A phenylalanine on one strand of the target, flanked by a loop glutamine and a stretch of threonine, valine and leucine, marked the site for this minibinder. The target was an AA1-like domain-containing protein from Xylariales, and the sequence used may be a single domain of it. Nothing was measured: all structures and binding effects were predicted by computation.

Target sequence: MRNSQAILKSLLLAATIAGTATALPANQTGIDEPEINAGWTFEAFSDGSCRINIHNAVGNINQPCTALPEQAFSYRFTSTTDPATGASFALNLFSSEGCQNRILTDDGKNGNCNTVLYESYNVVVS

Starting binder, 87 residues: GPTPEQIAEIERLVEIAEEQIKQARRGVKRQRGANRARFRERLRKYEDAFDLVLARFQNGEFTAAQLIRRLRLLVESLRKLIRAQAA

Folding the sequences together gives this model.
């Protein structure tokens, strides 16, 4: 039996988590989709602490459903906002390869490492 | 802080994951050759996931709801592993 679970039963509340906003540089890959004046970056990792990178993507338009090469365990996502319209991008993570069963949405305002098991993602204008 | 219902769900999910890890360890020992190594490595990933999500919750990096979601995903992944070992 792992003893870390017994510590969980004591219900200790942790101190404030530290978060850091990271500005995303505007980034461009020319394609046919309508562009907004915003961009996004996505990094997927096979470990839980953003150390073993398995996939990278950047864009300024939607990203269609994309399966990871293996089940991923962490990510970083950042998105800039179009200052004229307030539009930006959101990441959706899914527990299946075909973008079934959405497990979370991330607006990219906090580029910190996030720990979660997932198998596919998309990026949509939000 | 966590509600009593969230605490109970966390305790339930932790107990399930602990039992699944024990089952998967036994399943690895039943495998031979390259299959044993492959299933052992997959199990190690889930053992690390279990320890890490709990540690992050204790450090205040997750709310109770976020932990519950991560534990449910882990339980699902372990169930798939156990089924794959039996195939």
């Amino acid at each position: 039996m792992r003893n870390s679970q017994a510590i969980l039963k004591s219900l200790l509340l942790a101190a404030t988590i530290a978060g850091t906003a990271t500005a995303l540089p505007a980034n461009q890959t020319g394609i046919d989709e309508p562009e907004i004046n915003a961009g996004w970056t996505f990094e997927a990792f096979s470990d839980g602490s953003c150390r073993i990178n398995i996939h990278n993507a950047v864009g300024n338009i939607n990203q269609p459903c994309t399966a990871l090469p293996e089940q991923a365990f962490s990510y970083r996502f950042t998105s800039t906002t179009d200052p004229a319209t307030g539009a930006s991008f959101a990441l959706n993570l899914f527990s299946s390869e075909g973008c079934q069963n959405r497990i979370l949405t991330d607006d990219g305002k906090n580029g910190n490492c996030n720990t979660v098991l997932y198998e596919s993602y998309n990026v949509v204008v939000s | 802080g966590p509600t009593p219902e969230q605490i109970a769900e966390i305790e339930r999910l932790v107990e399930i994951a602990e039992e699944q890890i024990k089952q998967a360890r036994r399943g690895v020992k039943r495998q031979r050759g390259a299959n044993r190594a492959r299933f052992r490595e997959r199990l190690r990933k889930y053992e690390d996931a279990f320890d890490l999500v709990l540690a992050r919750f204790q450090n205040g990096e997750f709310t109770a709801a976020q932990l519950i979601r991560r534990l449910r995903l882990l339980v699902e992944s372990l169930r798939k592993l156990i089924r794959a070992q039996a195939a």

In the starting model, binder helices 2 and 3 lay across the site around target Phe73, while helix 1 and part of helix 2 met the target's N-terminal segment. Each design made one replacement in the baseline, meaning the best binder so far, and was compared with it.

The Glu11Tyr variant of the binder roughly kept its predicted affinity. Glu11, on helix 1, had no steady partner, whereas the tyrosine rested on target Leu8. Meanwhile binder Ile10 lost that leucine, and binder Leu52 lost target Thr115. The gain and the losses may have cancelled, and the baseline stayed as it was.

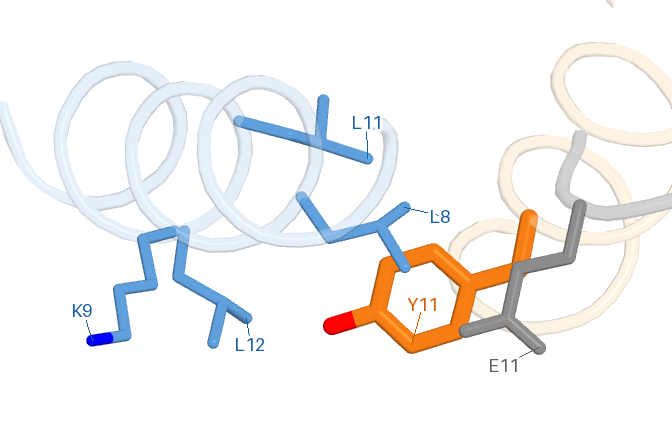
Glu11Tyr, with the old side chain in gray, the new one in orange, and target Leu8, Lys9, Leu11 and Leu12 in blue. Here and below, any dashes link polar atoms that lie close in one sampled model; the text follows the consensus of the predictions, so the two can differ.

Leu52Ser was flagged with a large drop in predicted affinity. Leu52, on helix 2, had nestled against target Gly48, Phe73 and Thr115, and with serine the binder could not be placed reliably. A small polar side chain probably could not cover the surface that leucine had buried.

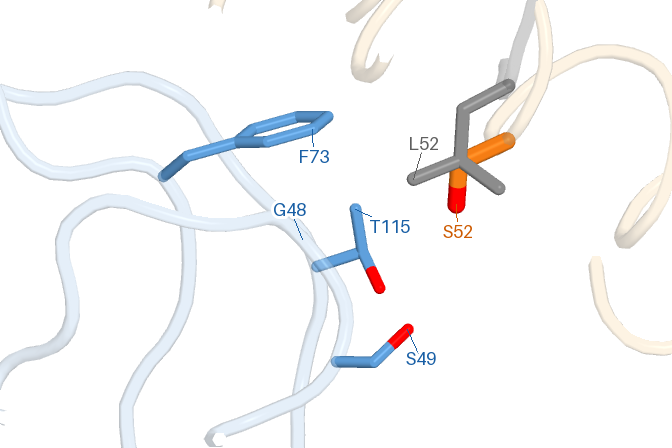
Leu52Ser beside target Gly48, Ser49, Phe73 and Thr115.

For modelled binding, Phe62Met was very harmful. Phe62 sat in a binder loop and only grazed target Thr115, yet the methionine variant had no dependable binding position. So slight a contact did not explain the loss, although the ring may have helped support the binder's own fold.

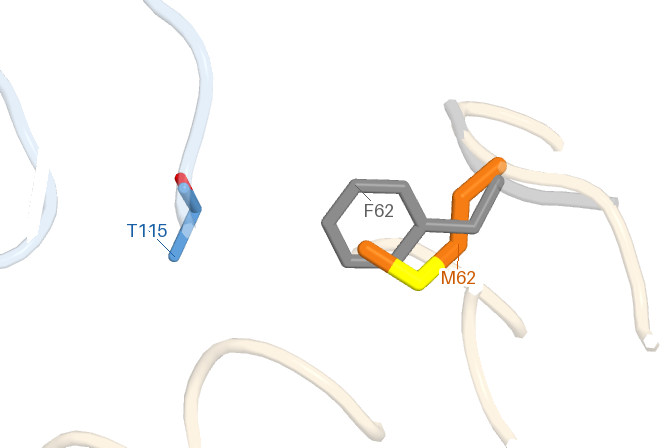
Phe62Met near target Thr115, with the variant laid onto the earlier design's pose.

Against the baseline, Tyr46Ser was predicted to make a far poorer binder. Tyr46, on helix 2, had hydrogen-bonded to target Gln71, and the serine variant gave no trustworthy complex. Serine also carries a hydroxyl, but it probably lacked the bulk or reach needed here.

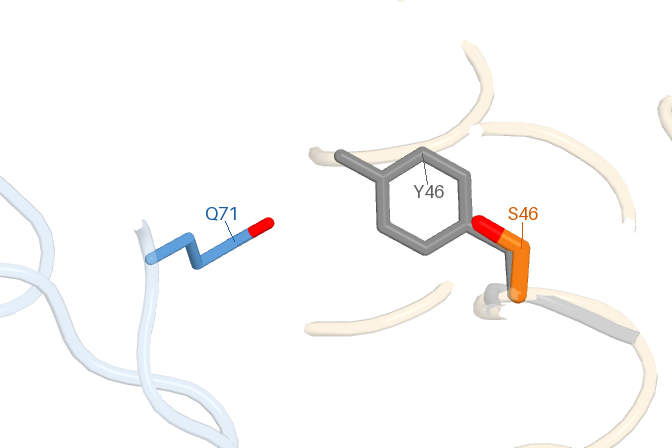
Tyr46Ser near target Gln71, with the variant superimposed on the earlier design's pose.

With Leu52Lys, computed affinity fell steeply. Where leucine had fitted against target Gly48, Phe73 and Thr115, lysine left the binder's placement uncertain. Lysine has length that serine lacks, so the shared problem was plausibly a polar group in a spot suited to a branched hydrocarbon.

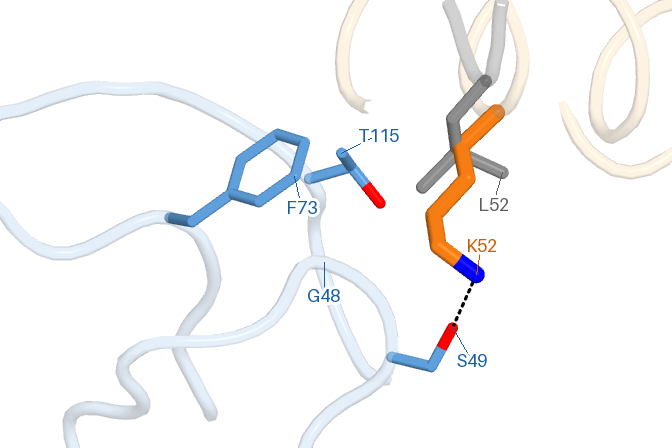
Leu52Lys beside target Gly48, Ser49, Phe73 and Thr115.

For Arg69Gln, the prediction was much better binding. Arg69, on helix 3, had leaned on target Ile103. Glutamine kept that contact and added a hydrogen bond to the same residue's backbone, while the binder shifted and its Ile10 left target Leu8. A shorter, neutral amide probably suited this strand's backbone better than a long, charged side chain. This design became the baseline.

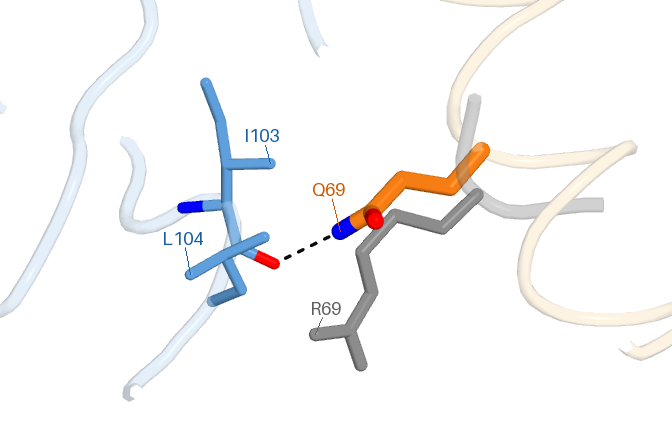
Arg69Gln beside target Ile103 and Leu104.

The Lys45Asn variant lost much of its predicted affinity. Lys45, on helix 2, had hydrogen-bonded to the backbone of target Gln71, and in the starting model it had also formed a salt bridge with target Glu70. No reliable arrangement emerged with asparagine, which may have lacked the reach or the charge to engage that loop.

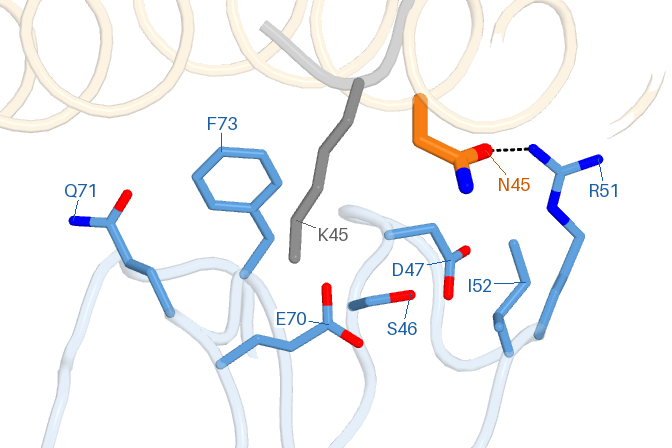
Lys45Asn with target residues including Glu70, Gln71 and Phe73.

Arg56Lys registered a rise in predicted affinity. Arg56, on helix 2, had hydrogen-bonded to target Thr115, whereas lysine simply lay against it. The positive charge was retained, and the contacts alone did not explain the gain, though the slimmer side chain may have fitted more easily. Lys56 joined Gln69 in the baseline.

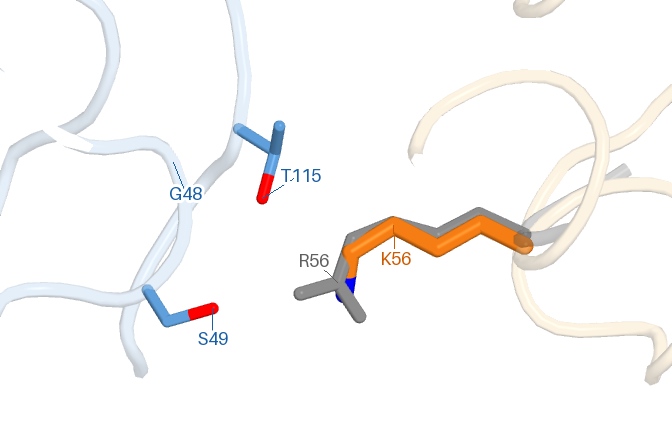
Arg56Lys beside target Gly48, Ser49 and Thr115.

For expected binding to the target, Leu52His was highly damaging. In this baseline, leucine touched target Gly48 and Phe73. Histidine kept the glycine and hydrogen-bonded to target Ser49, but gave up Phe73, and binder Lys45 lost its bond to the backbone of target Gln71. As with serine and lysine, polarity appeared to be a poor trade for leucine's nonpolar fit.

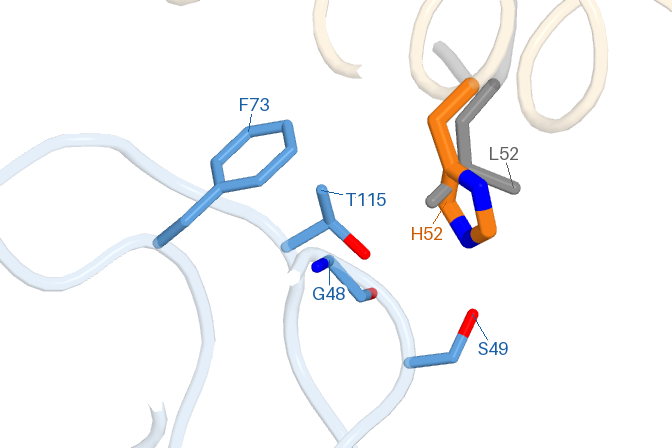
Leu52His beside target Gly48, Ser49, Phe73 and Thr115.

Relative to the baseline, Phe57Tyr was predicted to leave binding about unchanged. This helix 2 ring moved from target Leu11 to target Leu12, both in the N-terminal segment. Exchanging one leucine contact for another seemingly offered no advantage, and Phe57 was retained.

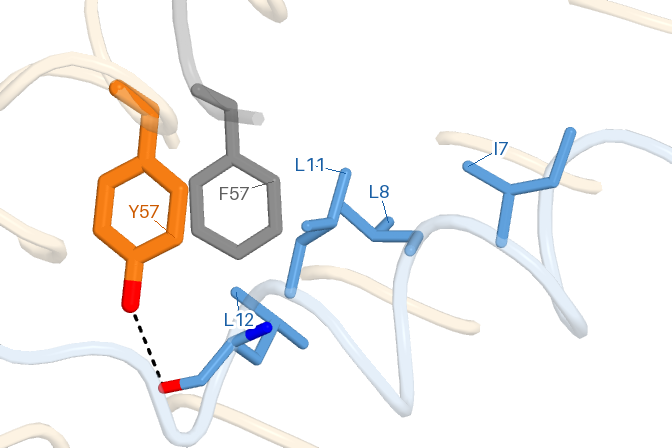
Phe57Tyr beside target Ile7, Leu8, Leu11 and Leu12.

When the binder carried Val53Glu, its modelled affinity dropped sharply. Both side chains at this helix 2 position only brushed target Phe73, but in the variant binder Leu74 lost contact with target Leu117. A carboxylate is costly to shield from water, and placing one beside this nonpolar patch may have disturbed the surrounding packing.

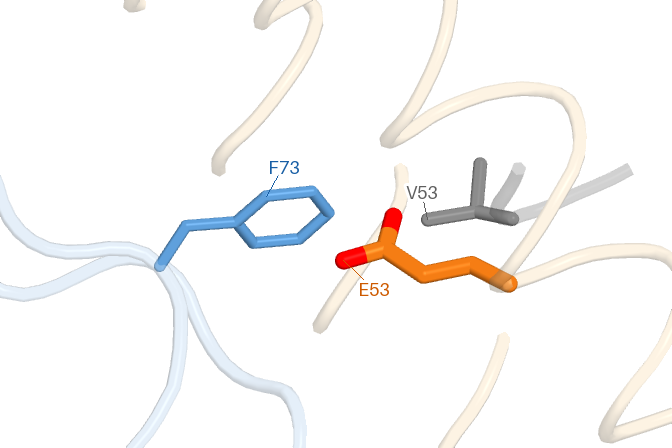
Val53Glu near target Phe73.

The computed verdict on Lys80Leu was far weaker binding. In the baseline, Lys80 on helix 3 formed a salt bridge with target Glu119, and with leucine no convincing bound position was found. Leucine cannot pair with a carboxylate, so loss of the charge pair was a likely cause.

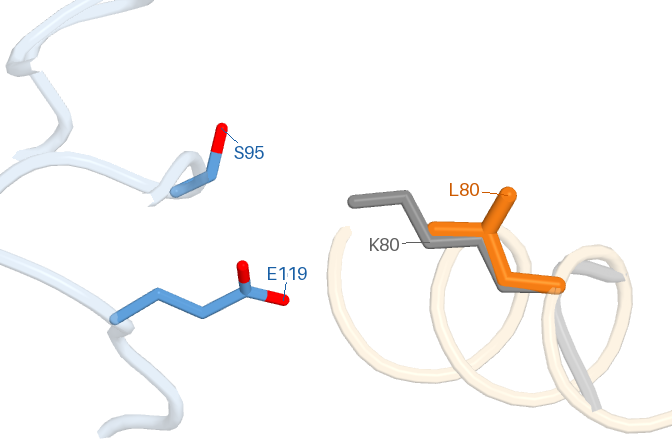
Lys80Leu near target Ser95 and Glu119, with the variant laid onto the earlier design's pose.

The Glu11Arg variant retained about the same predicted affinity. In this baseline, binder Glu11 lay against target Leu8, whereas arginine found no lasting partner and the binder shifted. Together with the tyrosine result, this suggested that neither charge nor shape mattered much here. The replacement was not carried forward.

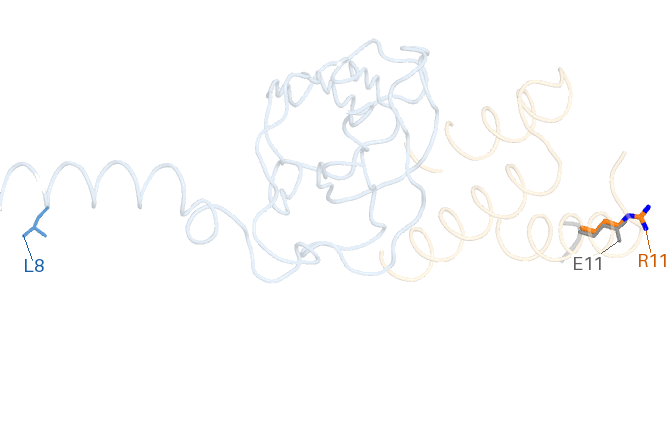
Glu11Arg near target Leu8.

Predicted affinity came out essentially flat for Glu15Leu. Neither glutamate nor leucine at this helix 1 position made a persistent contact with the target. The added nonpolar surface presumably had nothing to bury itself against, and the baseline kept Glu15.

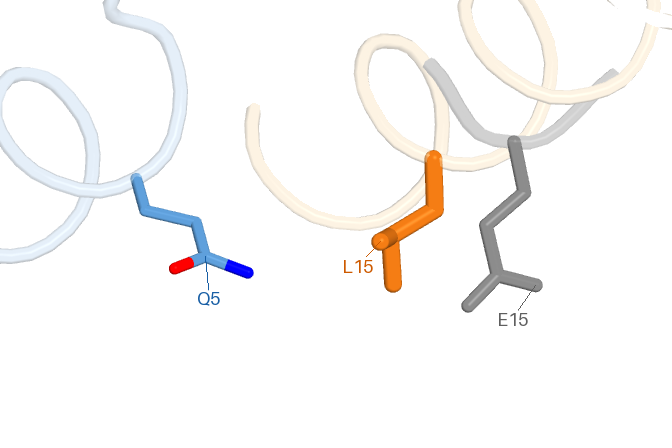
Glu15Leu with target Gln5.

For predicted binding, Ala49Phe was beneficial. Ala49, on helix 2, had reached only target Phe73, while the new ring extended to target Thr115, Val116 and Leu117 as well. Binder Lys45 and Tyr46 also settled against target Phe73, and binder Lys56 gained a hydrogen bond to target Thr115. In exchange, binder Leu52 left Phe73, and Lys45 lost its bond to the backbone of target Gln71. The ring probably filled nonpolar space that alanine had left empty, and Phe49 entered the baseline.

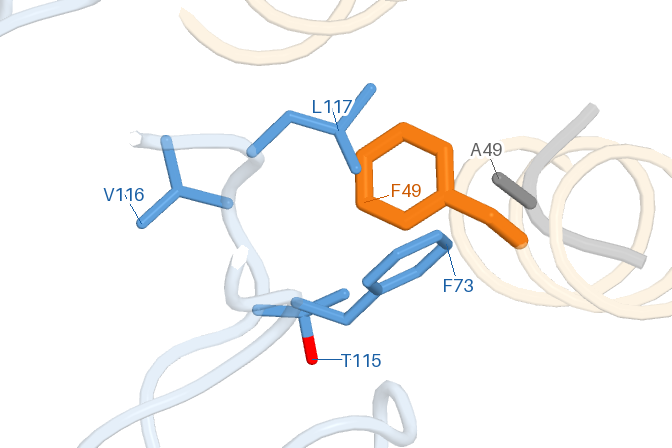
Ala49Phe beside target Phe73, Thr115, Val116 and Leu117.

Compared with that baseline, Tyr46Ile was predicted to give a similar binder. Isoleucine kept the contact with target Phe73 but could not hydrogen-bond to target Gln71. Binder Lys80 gained a bond to the backbone of target Ser95, while binder Lys56 lost its bond to target Thr115 and binder Gln69 its packing against target Ile103. Set beside the serine result, this suggested that bulk mattered more than the hydroxyl, although serine had been tried in an earlier baseline. Tyr46 stayed.

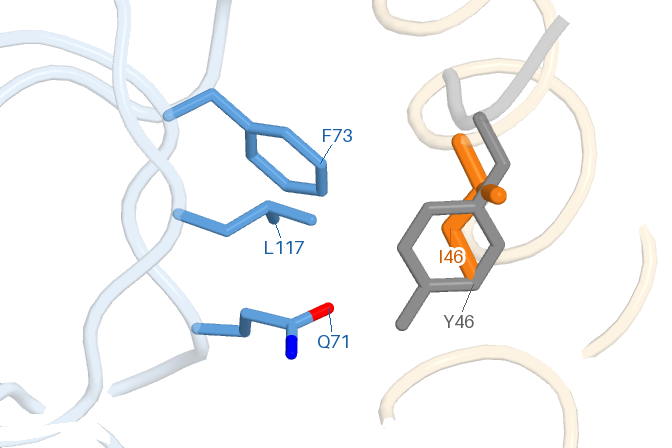
Tyr46Ile beside target Gln71, Phe73 and Leu117.

With Gln69His, the binder's computed affinity held about steady. Like glutamine, histidine lay against target Ile103 and hydrogen-bonded to its backbone. Either medium-sized polar side chain could apparently supply the bond that arginine had not made. The baseline kept Gln69.

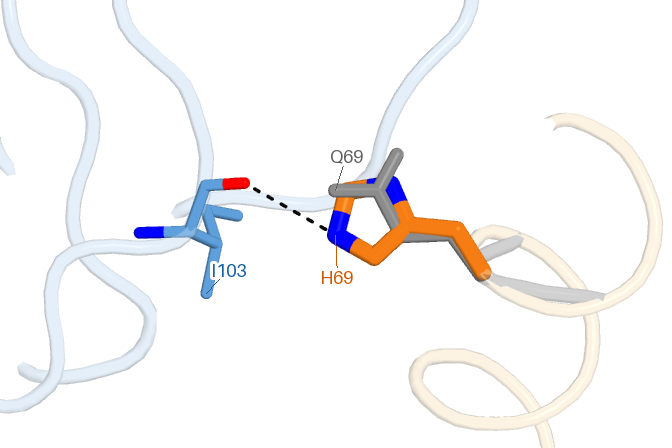
Gln69His beside target Ile103, with the old binder laid onto the new pose.

For Phe49Trp, the prediction was little difference in binding. Tryptophan covered target Phe73, Thr115, Val116 and Leu117 as phenylalanine had, and added a hydrogen bond to the Phe73 backbone. However, binder Leu52 lost its contact with target Thr115, binder Lys56 its hydrogen bond to that residue, and binder Arg70 its contact with target Val116. The larger ring may have gained its bond at its neighbours' expense, and Phe49 was retained.

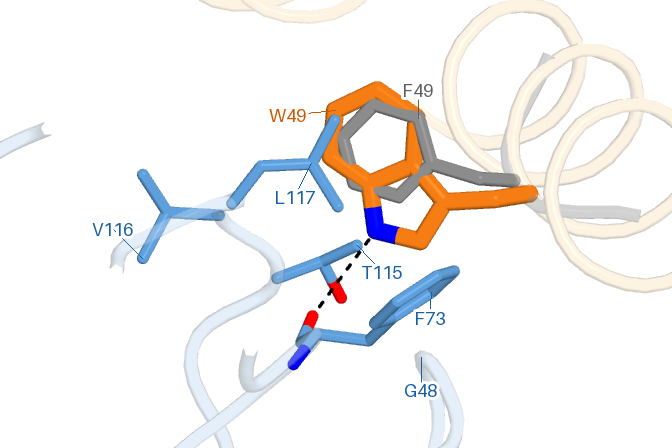
Phe49Trp beside target Gly48, Phe73, Thr115, Val116 and Leu117.

The best design overall combined Arg69Gln, Arg56Lys and Ala49Phe. It was predicted to bind far better than the start, and its interface was modelled with confidence.

Final binder: GPTPEQIAEIERLVEIAEEQIKQARRGVKRQRGANRARFRERLRKYEDFFDLVLAKFQNGEFTAAQLIQRLRLLVESLRKLIRAQAA

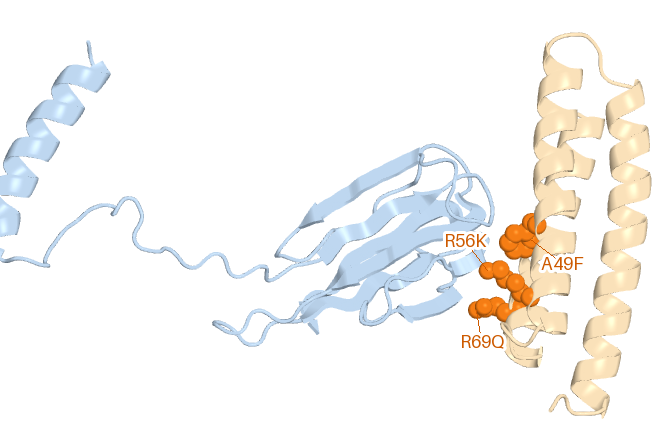
The whole final complex, with the target in pale blue, the binder in pale orange, and the side chains changed by Ala49Phe, Arg56Lys and Arg69Gln as orange spheres.

The predictions favored a binder that used helices 2 and 3 to cover the target's nonpolar strand surface, with polar contacts around it. On helix 2, position 49 did best with an aromatic ring spanning target Phe73 and Thr115 through Leu117, and phenylalanine was large enough. Position 52 favored leucine, and position 46 a bulky residue such as tyrosine or isoleucine. Lysine was preferred at 45, where it paired with target Glu70, and at 56, against target Thr115.

On helix 3, position 69 favored glutamine or histidine, bonded to the backbone of target Ile103. Lysine was much preferred to leucine at 80, although its salt bridge was not among the final contacts. Binder Leu73 and Leu74 together covered target Ile103 and Leu117, binder Arg70 bonded to the backbone of target Thr115, and binder Ser77 bonded to target Gln71, but these positions were never varied.

The predictions argued against polar or charged side chains at binder position 52, an acid at 53, shortening 45 to asparagine or 46 to serine, and exchanging the ring at 62 for methionine. The replacements tried at 11, 15 and 57, toward the target's N-terminal segment, made little predicted difference.